User: The target is UPF0738 protein GFC30_1164 from Bacillaceae: MRKTIRITRTEKRGNELWLVSDIPSFSTEGAVPKCYMLVNSDEQAFVYIIEKGDEFVYVSIPQPCWKEIKEVLTEPLTVWLRAGTNELELIGFSEELAYLIDNIAGNANYGEEMEKAVKETFLT

The starting minibinder is: SLRRLRRDMPKFLKKYGEEVPSGLGFRDVLMHLLIMASGEPPPHPSKDATDEEIVEALREATGQEDITEETIEALLAQ

Backbone model:
């Protein structure tokens, strides 16, 4: 069974953007960031990959959070995951997001709805 | 047919296919499989890279020449 942490809200703390999951169904203690993001087009989510043990854990950032994460594209923010009591920097987050946004715009491989949502949120 | 392709599914796809998250676009599935094959994030493909070029990278990373777009599509159709 694949392990997913769904982000439900964000908090800005000075130069830090925190992606928060208050009650995760499993512990992320000891996880490491993989510095890589995917797109889940069906759910309109960006997915940051972390690894715990021999497993990938998927940090899902759904469309309702996108306006708040947009700032990482123009400001020098570090991005952090808070899952329950565990805190982890998501290294490379802004670079991966910028890459995906540029790659999705005008790219039919991601589907029409995803392309539209990305353009409306990030490229206006 | 899909039943025949699934019986002849490349070893790599049999091992890791169930670990691929649902709802990913085809390109994201390819990149996810490539990460699993290498254990490290691969260089991002160029914006103009075709799906076939990424599948070729996956064949190289796994050493499995029987991985094709069709076998990956069959994996996802389940």
């Amino acid at each position: 069974m694949r392990k997913t942490i769904r982000i439900t809200r964000t908090e800005k703390r000075g130069n830090e953007l925190w992606l928060v999951s208050d009650i995760p169904s499993f512990s992320t203690e000891g996880a490491v960031p993989k510095c890589y993001m995917l797109v889940n087009s069906d759910e309109q989510a960006f997915v940051y990959i972390i690894e715990k043990g021999d497993e990938f854990v998927y940090v899902s950032i759904p469309q309702p959070c996108w306006k708040e994460i947009k700032e990482v594209l123009t400001e020098p923010l570090t991005v952090w995951l808070r899952a329950g009591t565990n805190e982890l920097e998501l290294i490379g987050f802004s670079e991966e997001l910028a890459y995906l946004i540029d790659n999705i715009a005008g790219n039919a491989n991601y589907g029409e709805e995803m392309e539209k949502a990305v353009k409306e949120t990030f490229l206006t | 047919s899909l039943r025949r392709l699934r019986r002849d599914m490349p070893k790599f796809l049999k091992k890791y296919g169930e670990e691929v998250p649902s709802g990913l676009g085809f390109r994201d599935v390819l990149m996810h499989l490539l990460i699993m094959a290498s254990g490290e994030p691969p260089p991002h493909p160029s914006k103009d890279a075709t799906d076939e070029e990424i599948v070729e990278a996956l064949r190289e990373a796994t050493g499995q020449e029987d991985i094709t777009e069709e076998t990956i599509e069959a994996l996802l159709a389940q």

Reply: All structures and outcomes here are computed predictions, judged at the interface, rather than measurements.

User: The first round is H44K. Binder His44 contacts target Tyr36, Glu96 and Tyr99, hydrogen-bonding to Glu96. Is predicted binding gained or reduced?

Reply: Greatly reduced, so the starting design remains the parent, the design each replacement is made in and compared with. The variant cannot be placed reliably. Lysine complements Glu96 in charge, so histidine's shape and bonding geometry probably matter more.

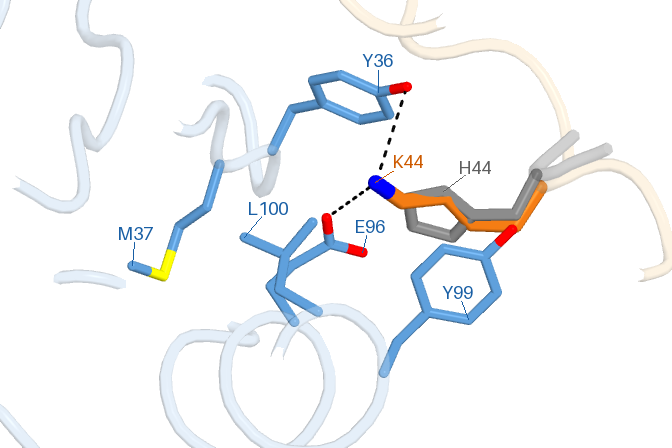
H44K near target Tyr36, Glu96 and Tyr99, with the old side chain gray, the new one orange and target residues blue. Only one of the repeated predictions is pictured each time, with dashes for its possible hydrogen bonds; the description keeps to bonds found in a majority of the models.

User: K11A replaces binder Lys11, which has no steady target contact. Claim: it is predicted to bind better than the parent. Agree or disagree?

Reply: Disagree; predicted binding is worse. Ala11 also lacks steady contact, though binder His44 gains a hydrogen bond to target Tyr36. The contacts don't explain the decline.

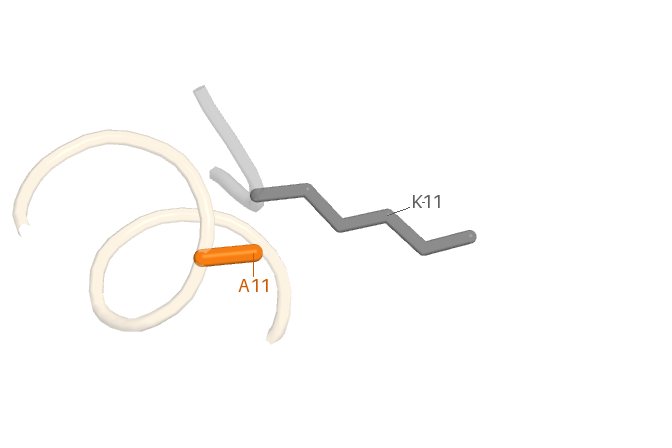
K11A, with no target residue close enough to draw.

User: In K47L, binder Lys47 starts with a salt bridge to target Asp102 and a hydrogen bond to its backbone. Is modelled binding lower or higher afterward?

Reply: Much lower, with no dependable bound arrangement. Leucine's side chain can make neither polar interaction, which likely removes an anchor.

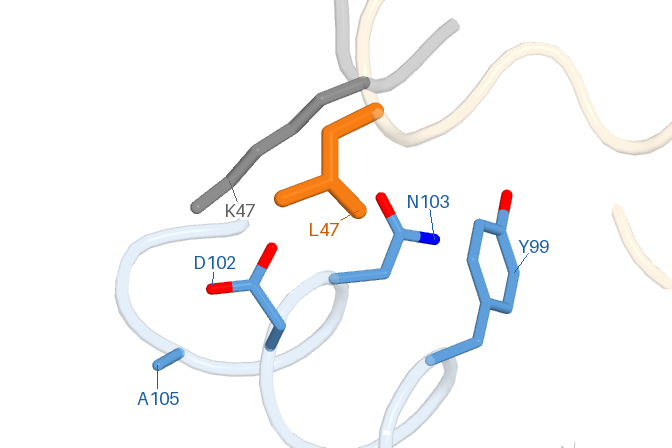
K47L overlaid on the parent's pose, near target Asp102, Asn103 and Ala105.

User: Binder Val20 hydrogen-bonds through its backbone to target Arg2. How would V20R change engagement?

Reply: It weakens predicted engagement and leaves the placement uncertain. A positive charge beside Arg2 may be repelled.

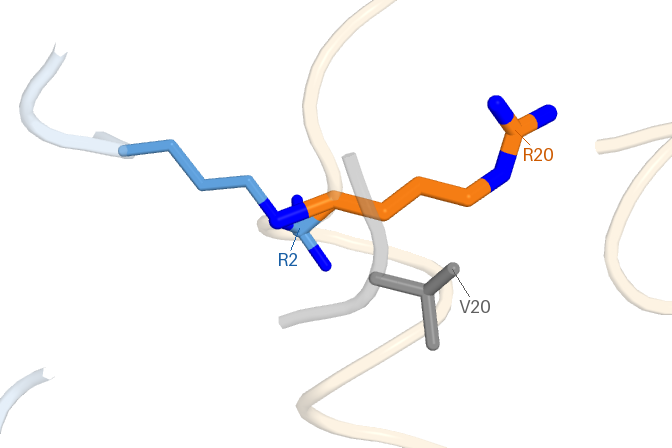
V20R beside target Arg2.

User: R27L changes Arg27, in the binder's third helix, which grazes target Asn109. True or false: the variant is expected to bind less tightly.

Reply: True, far less tightly in the prediction, and no clear binding mode emerges. So faint a contact doesn't explain the loss; the arginine might support the binder's own structure.

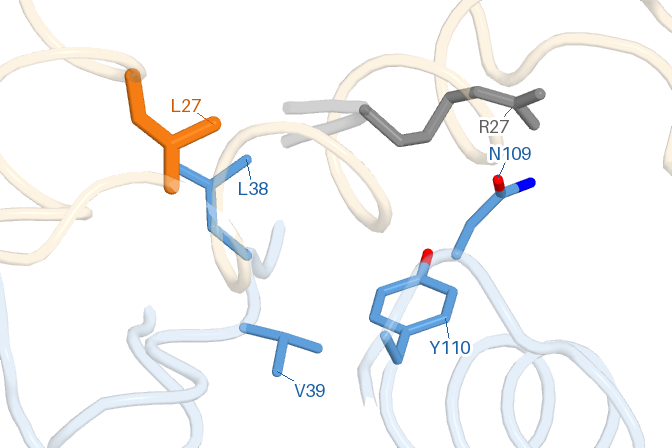
R27L overlaid on the parent's pose, near target Asn109 and Tyr110.

User: I only have budget for predicted improvements. Does E18Q qualify? Glu18, in the binder's second helix, brushes target Arg2.

Reply: It doesn't; computed binding goes down and the pose is doubtful. Glutamine is similar in size but neutral, suggesting that negative charge near Arg2 helps.

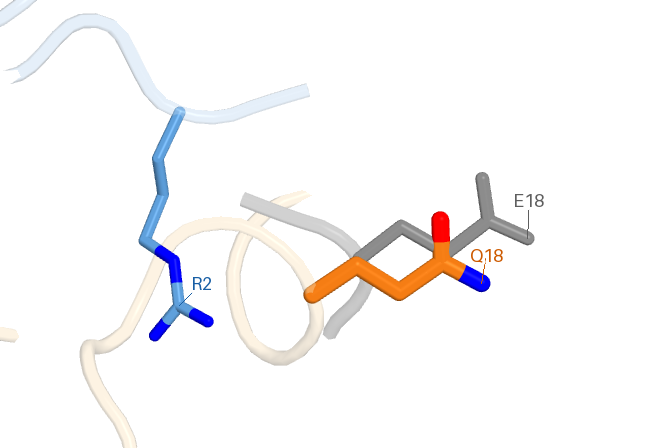
E18Q beside target Arg2.

User: Binder Asp28 rests against target Leu38, Val39 and Tyr110. Is predicted binding gained or reduced with D28N?

Reply: Reduced. Asn28 keeps only the Leu38 contact, although binder Pro42 now meets target Tyr36. The carboxylate may help seat the third helix against this target strand.

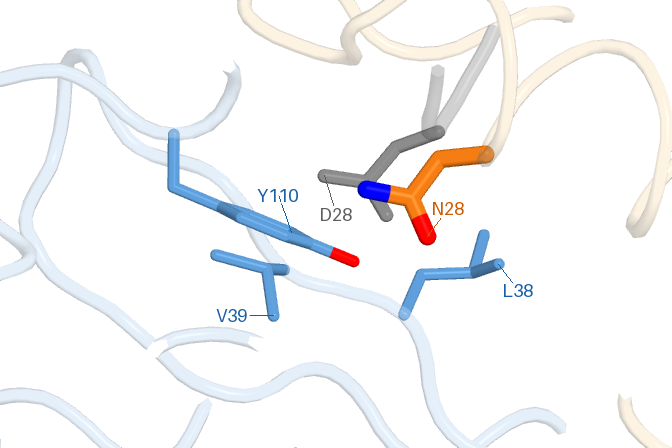
D28N with target Leu38, Val39 and Tyr110.

User: Binder Pro45 makes a backbone hydrogen bond to target Tyr99. Claim: P45V improves on the parent in the prediction. Agree or disagree?

Reply: Disagree; predicted binding is far worse, without a trustworthy pose. Valine could offer the same backbone bond, so proline's restraint of the loop is probably what counts.

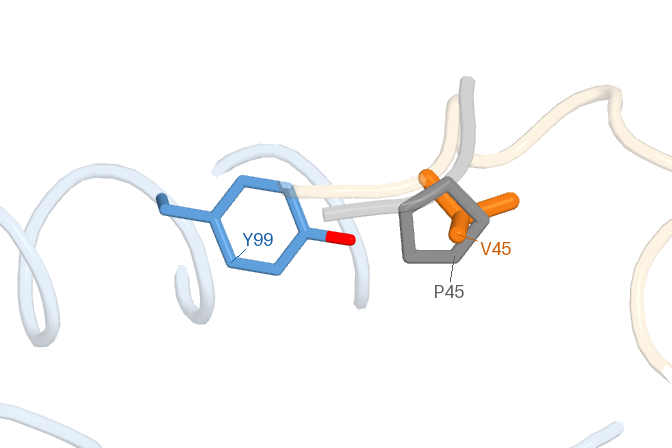
P45V beside target Tyr99.

User: Binder Glu19 lightly contacts target Arg2 and Tyr58. Is modelled binding lower or higher after E19Y?

Reply: Lower. Tyr19 skims the same residues, while binder Leu2 gains contacts with target Asp54 and Glu55, including a backbone hydrogen bond with Asp54. Losing an acid near Arg2 may outweigh those additions.

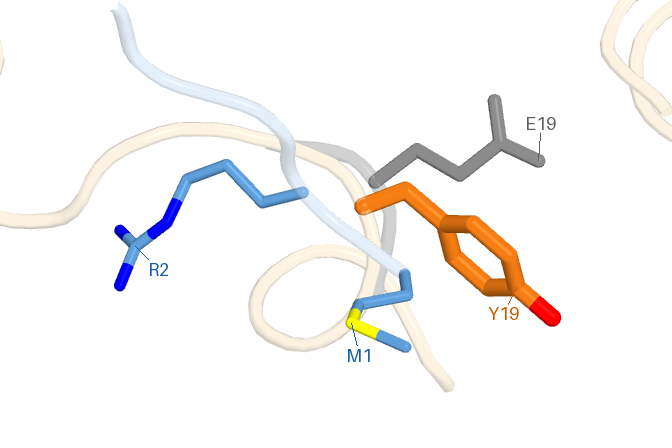
E19Y near target Met1 and Arg2.

User: Binder Gly23 and target Ser41 share a backbone-to-backbone hydrogen bond. How would G23D change engagement?

Reply: It weakens computed engagement, and the binder's position becomes unclear. The loop may need glycine's flexibility, and nearby target Asp42 and Glu43 could repel aspartate.

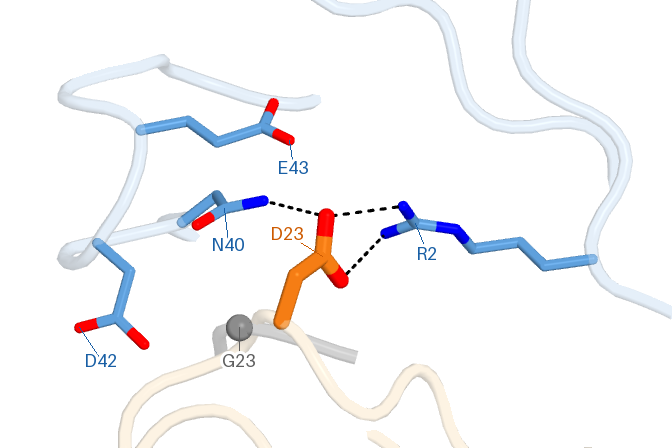
G23D near target Asn40, Asp42 and Glu43.

User: H44Y returns to the binder histidine that meets target Tyr36, Glu96 and Tyr99. True or false: predicted binding is looser than the parent's.

Reply: True, much looser, with no convincing complex predicted. Neither lysine's charge nor tyrosine's larger ring substitutes, which points to a specific fit for the compact imidazole.

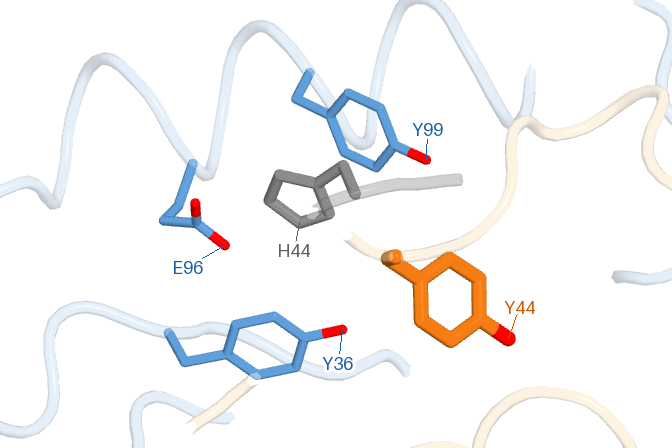
H44Y overlaid on the parent's pose, with target Tyr36, Glu96 and Tyr99.

User: P45L again replaces the binder proline whose backbone bonds to target Tyr99. Does it qualify for my budget?

Reply: It doesn't; expected binding falls sharply and the docking is unresolved. Leucine fares like valine, supporting the idea that proline shapes this loop in a way that hydrophobicity cannot replace.

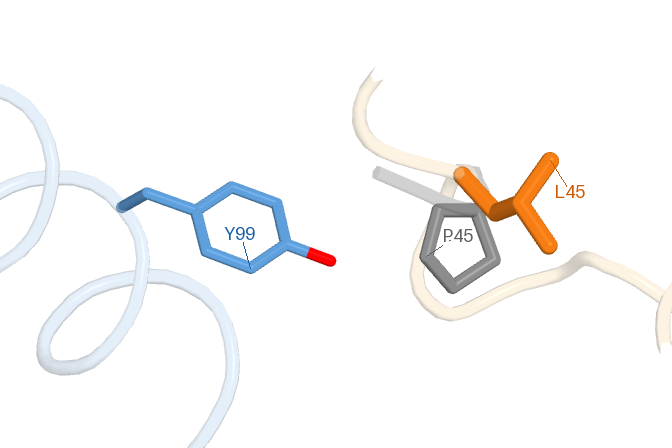
P45L beside target Tyr99.

User: Binder Leu24 nestles against target Leu38 and Asn40. Is predicted binding gained or reduced with L24R?

Reply: Greatly reduced, and no reliable placement is found. A long, charged side chain probably suits this close packing poorly.

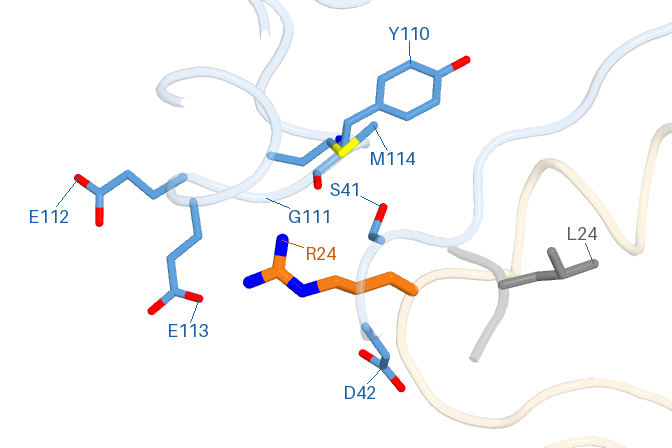
L24R overlaid on the parent's pose, near target Ser41, Asp42, Tyr110 and Glu112.

User: Binder Pro41 sits in a loop against target Lys34 and Tyr36. Claim: P41W is a better predicted binder than the parent. Agree or disagree?

Reply: Agree; it is predicted to bind far better and becomes the parent. Trp41 keeps both contacts and reaches target Ile49 and Phe56, so its broad ring probably covers a hydrophobic patch beyond proline's reach. Binder Pro42 gains a backbone hydrogen bond to target Tyr36, and binder His44 gains a bond to the backbone of target Met37. Packing is lost between binder Met31 and target Tyr36, and between His44 and target Glu96.

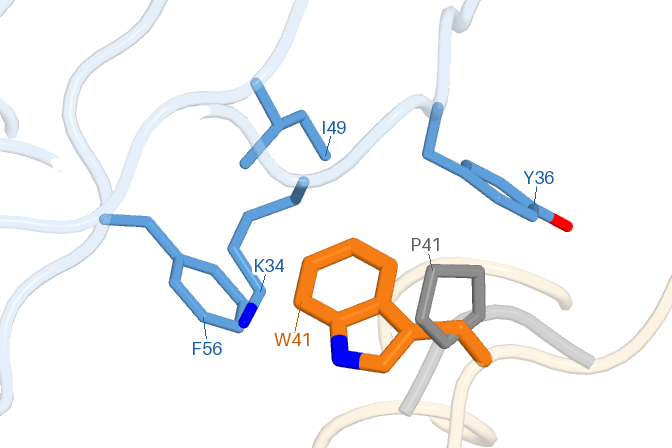
P41W with target Lys34, Tyr36, Ile49 and Phe56.

User: L24G removes the binder side chain lying against target Leu38 and Asn40. Is modelled binding lower or higher than in the new parent?

Reply: Much lower, with an uncertain pose despite Trp41. Glycine likely leaves a gap and loosens the loop.

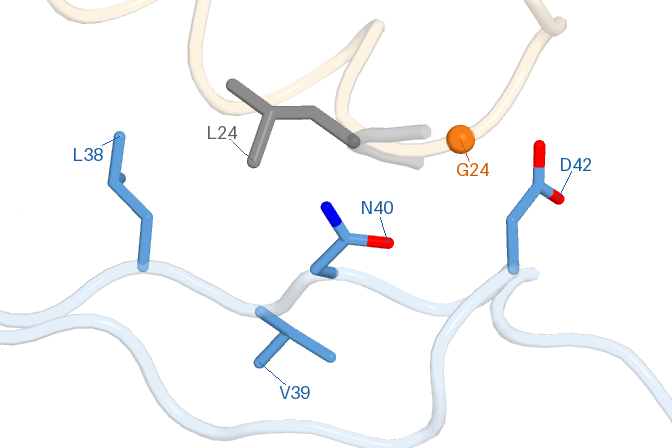
L24G overlaid on the parent's pose, with target Leu38, Val39 and Asn40.

User: Binder Pro21 leans on target Arg2 and Tyr58. How would P21V change engagement?

Reply: It weakens predicted engagement severely, leaving no well-defined complex. Proline's ring may both fit against Tyr58 and hold the neighboring backbone in position for hydrogen bonding.

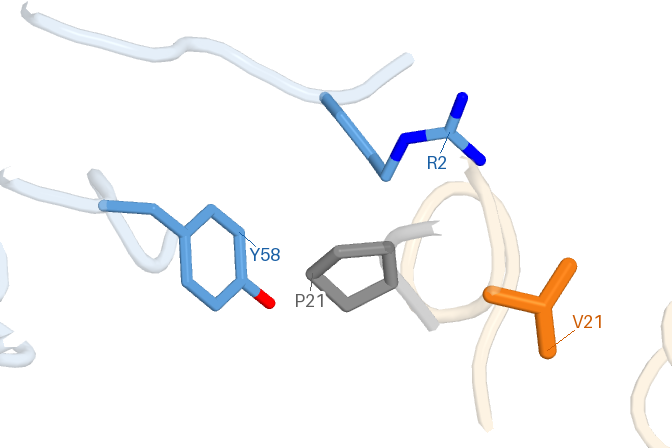
P21V overlaid on the parent's pose, with target Arg2 and Tyr58.

User: In this parent, binder Glu18 makes a backbone hydrogen bond to target Arg2. True or false: E18D is expected to bind less tightly.

Reply: False; it is predicted to bind more tightly, and Asp18 is carried forward with Trp41. The same backbone bond persists, so the contacts don't explain the gain. Since glutamine hurt in the earlier parent, the charge may matter, with the shorter acid positioning it better.

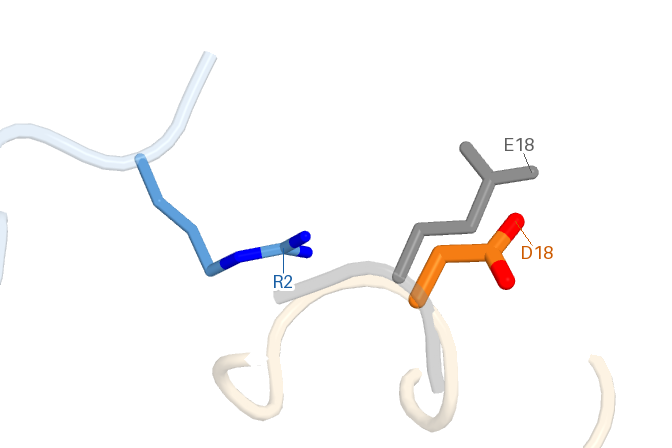
E18D beside target Arg2.

User: L24I puts an isomer in place of binder Leu24, which touches target Leu38 and Asn40. Does it earn a place in my budget?

Reply: It doesn't; computed binding drops steeply and the binder has no settled placement. Together with arginine and glycine, this suggests that the site needs leucine's particular shape, which isoleucine's branching near the backbone alters.

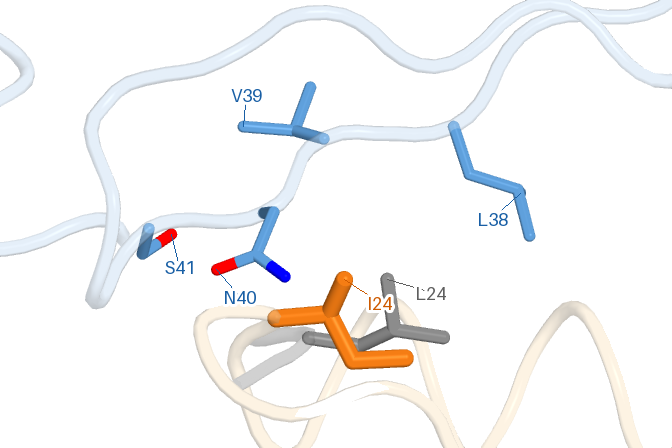
L24I overlaid on the parent's pose, with target Leu38, Val39, Asn40 and Ser41.

User: Which design comes out best overall?

Reply: P41W/E18D, predicted to bind far better than the start, with a confidently modelled interface: SLRRLRRDMPKFLKKYGDEVPSGLGFRDVLMHLLIMASGEWPPHPSKDATDEEIVEALREATGQEDITEETIEALLAQ

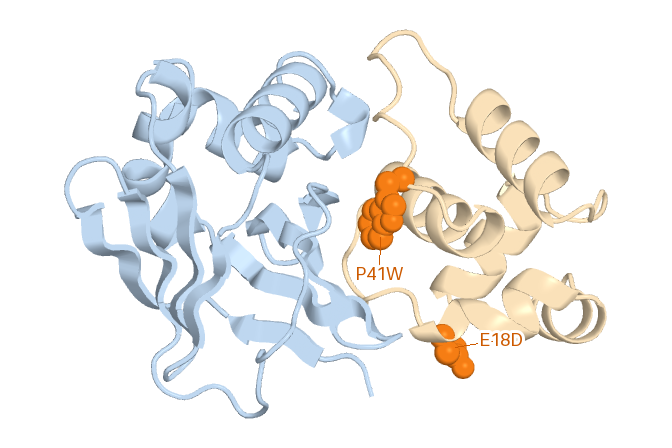
The final complex, target pale blue and binder pale orange, with the P41W/E18D side chains as orange spheres.

User: What does this target want from a binder?

Reply: The predictions favor covering the hydrophobic face of its strands, with polar anchors on either side. Tryptophan at binder position 41 spans target Lys34, Tyr36, Ile49 and Phe56, and leucine at 24 fits against target Leu38 and Asn40. Binder His32 and Ile35 together contact target Tyr36, Leu38, Phe56 and Tyr58, though neither is varied here.

Around that center, the predictions favor binder Asp18 and Glu19 near target Arg2, and binder Asp28 bonding to the backbone of target Val39. Binder His44 bonds to target Glu96 and the Met37 backbone, while binder Lys47 reaches the backbones of target Asp102 and Ala105 in the final design. The binder loop from 20 to 25 supplies backbone hydrogen bonds, probably helped by Pro21 and Gly23, and Pro45 may similarly shape the other contact loop.

The predictions disfavor adding positive charge or removing acids near target Arg2, replacing those loop-shaping residues, and assuming that similar side chains are interchangeable, as L24I and D28N show. Even binder Lys11 and Arg27, with little or no target contact, appear worth keeping.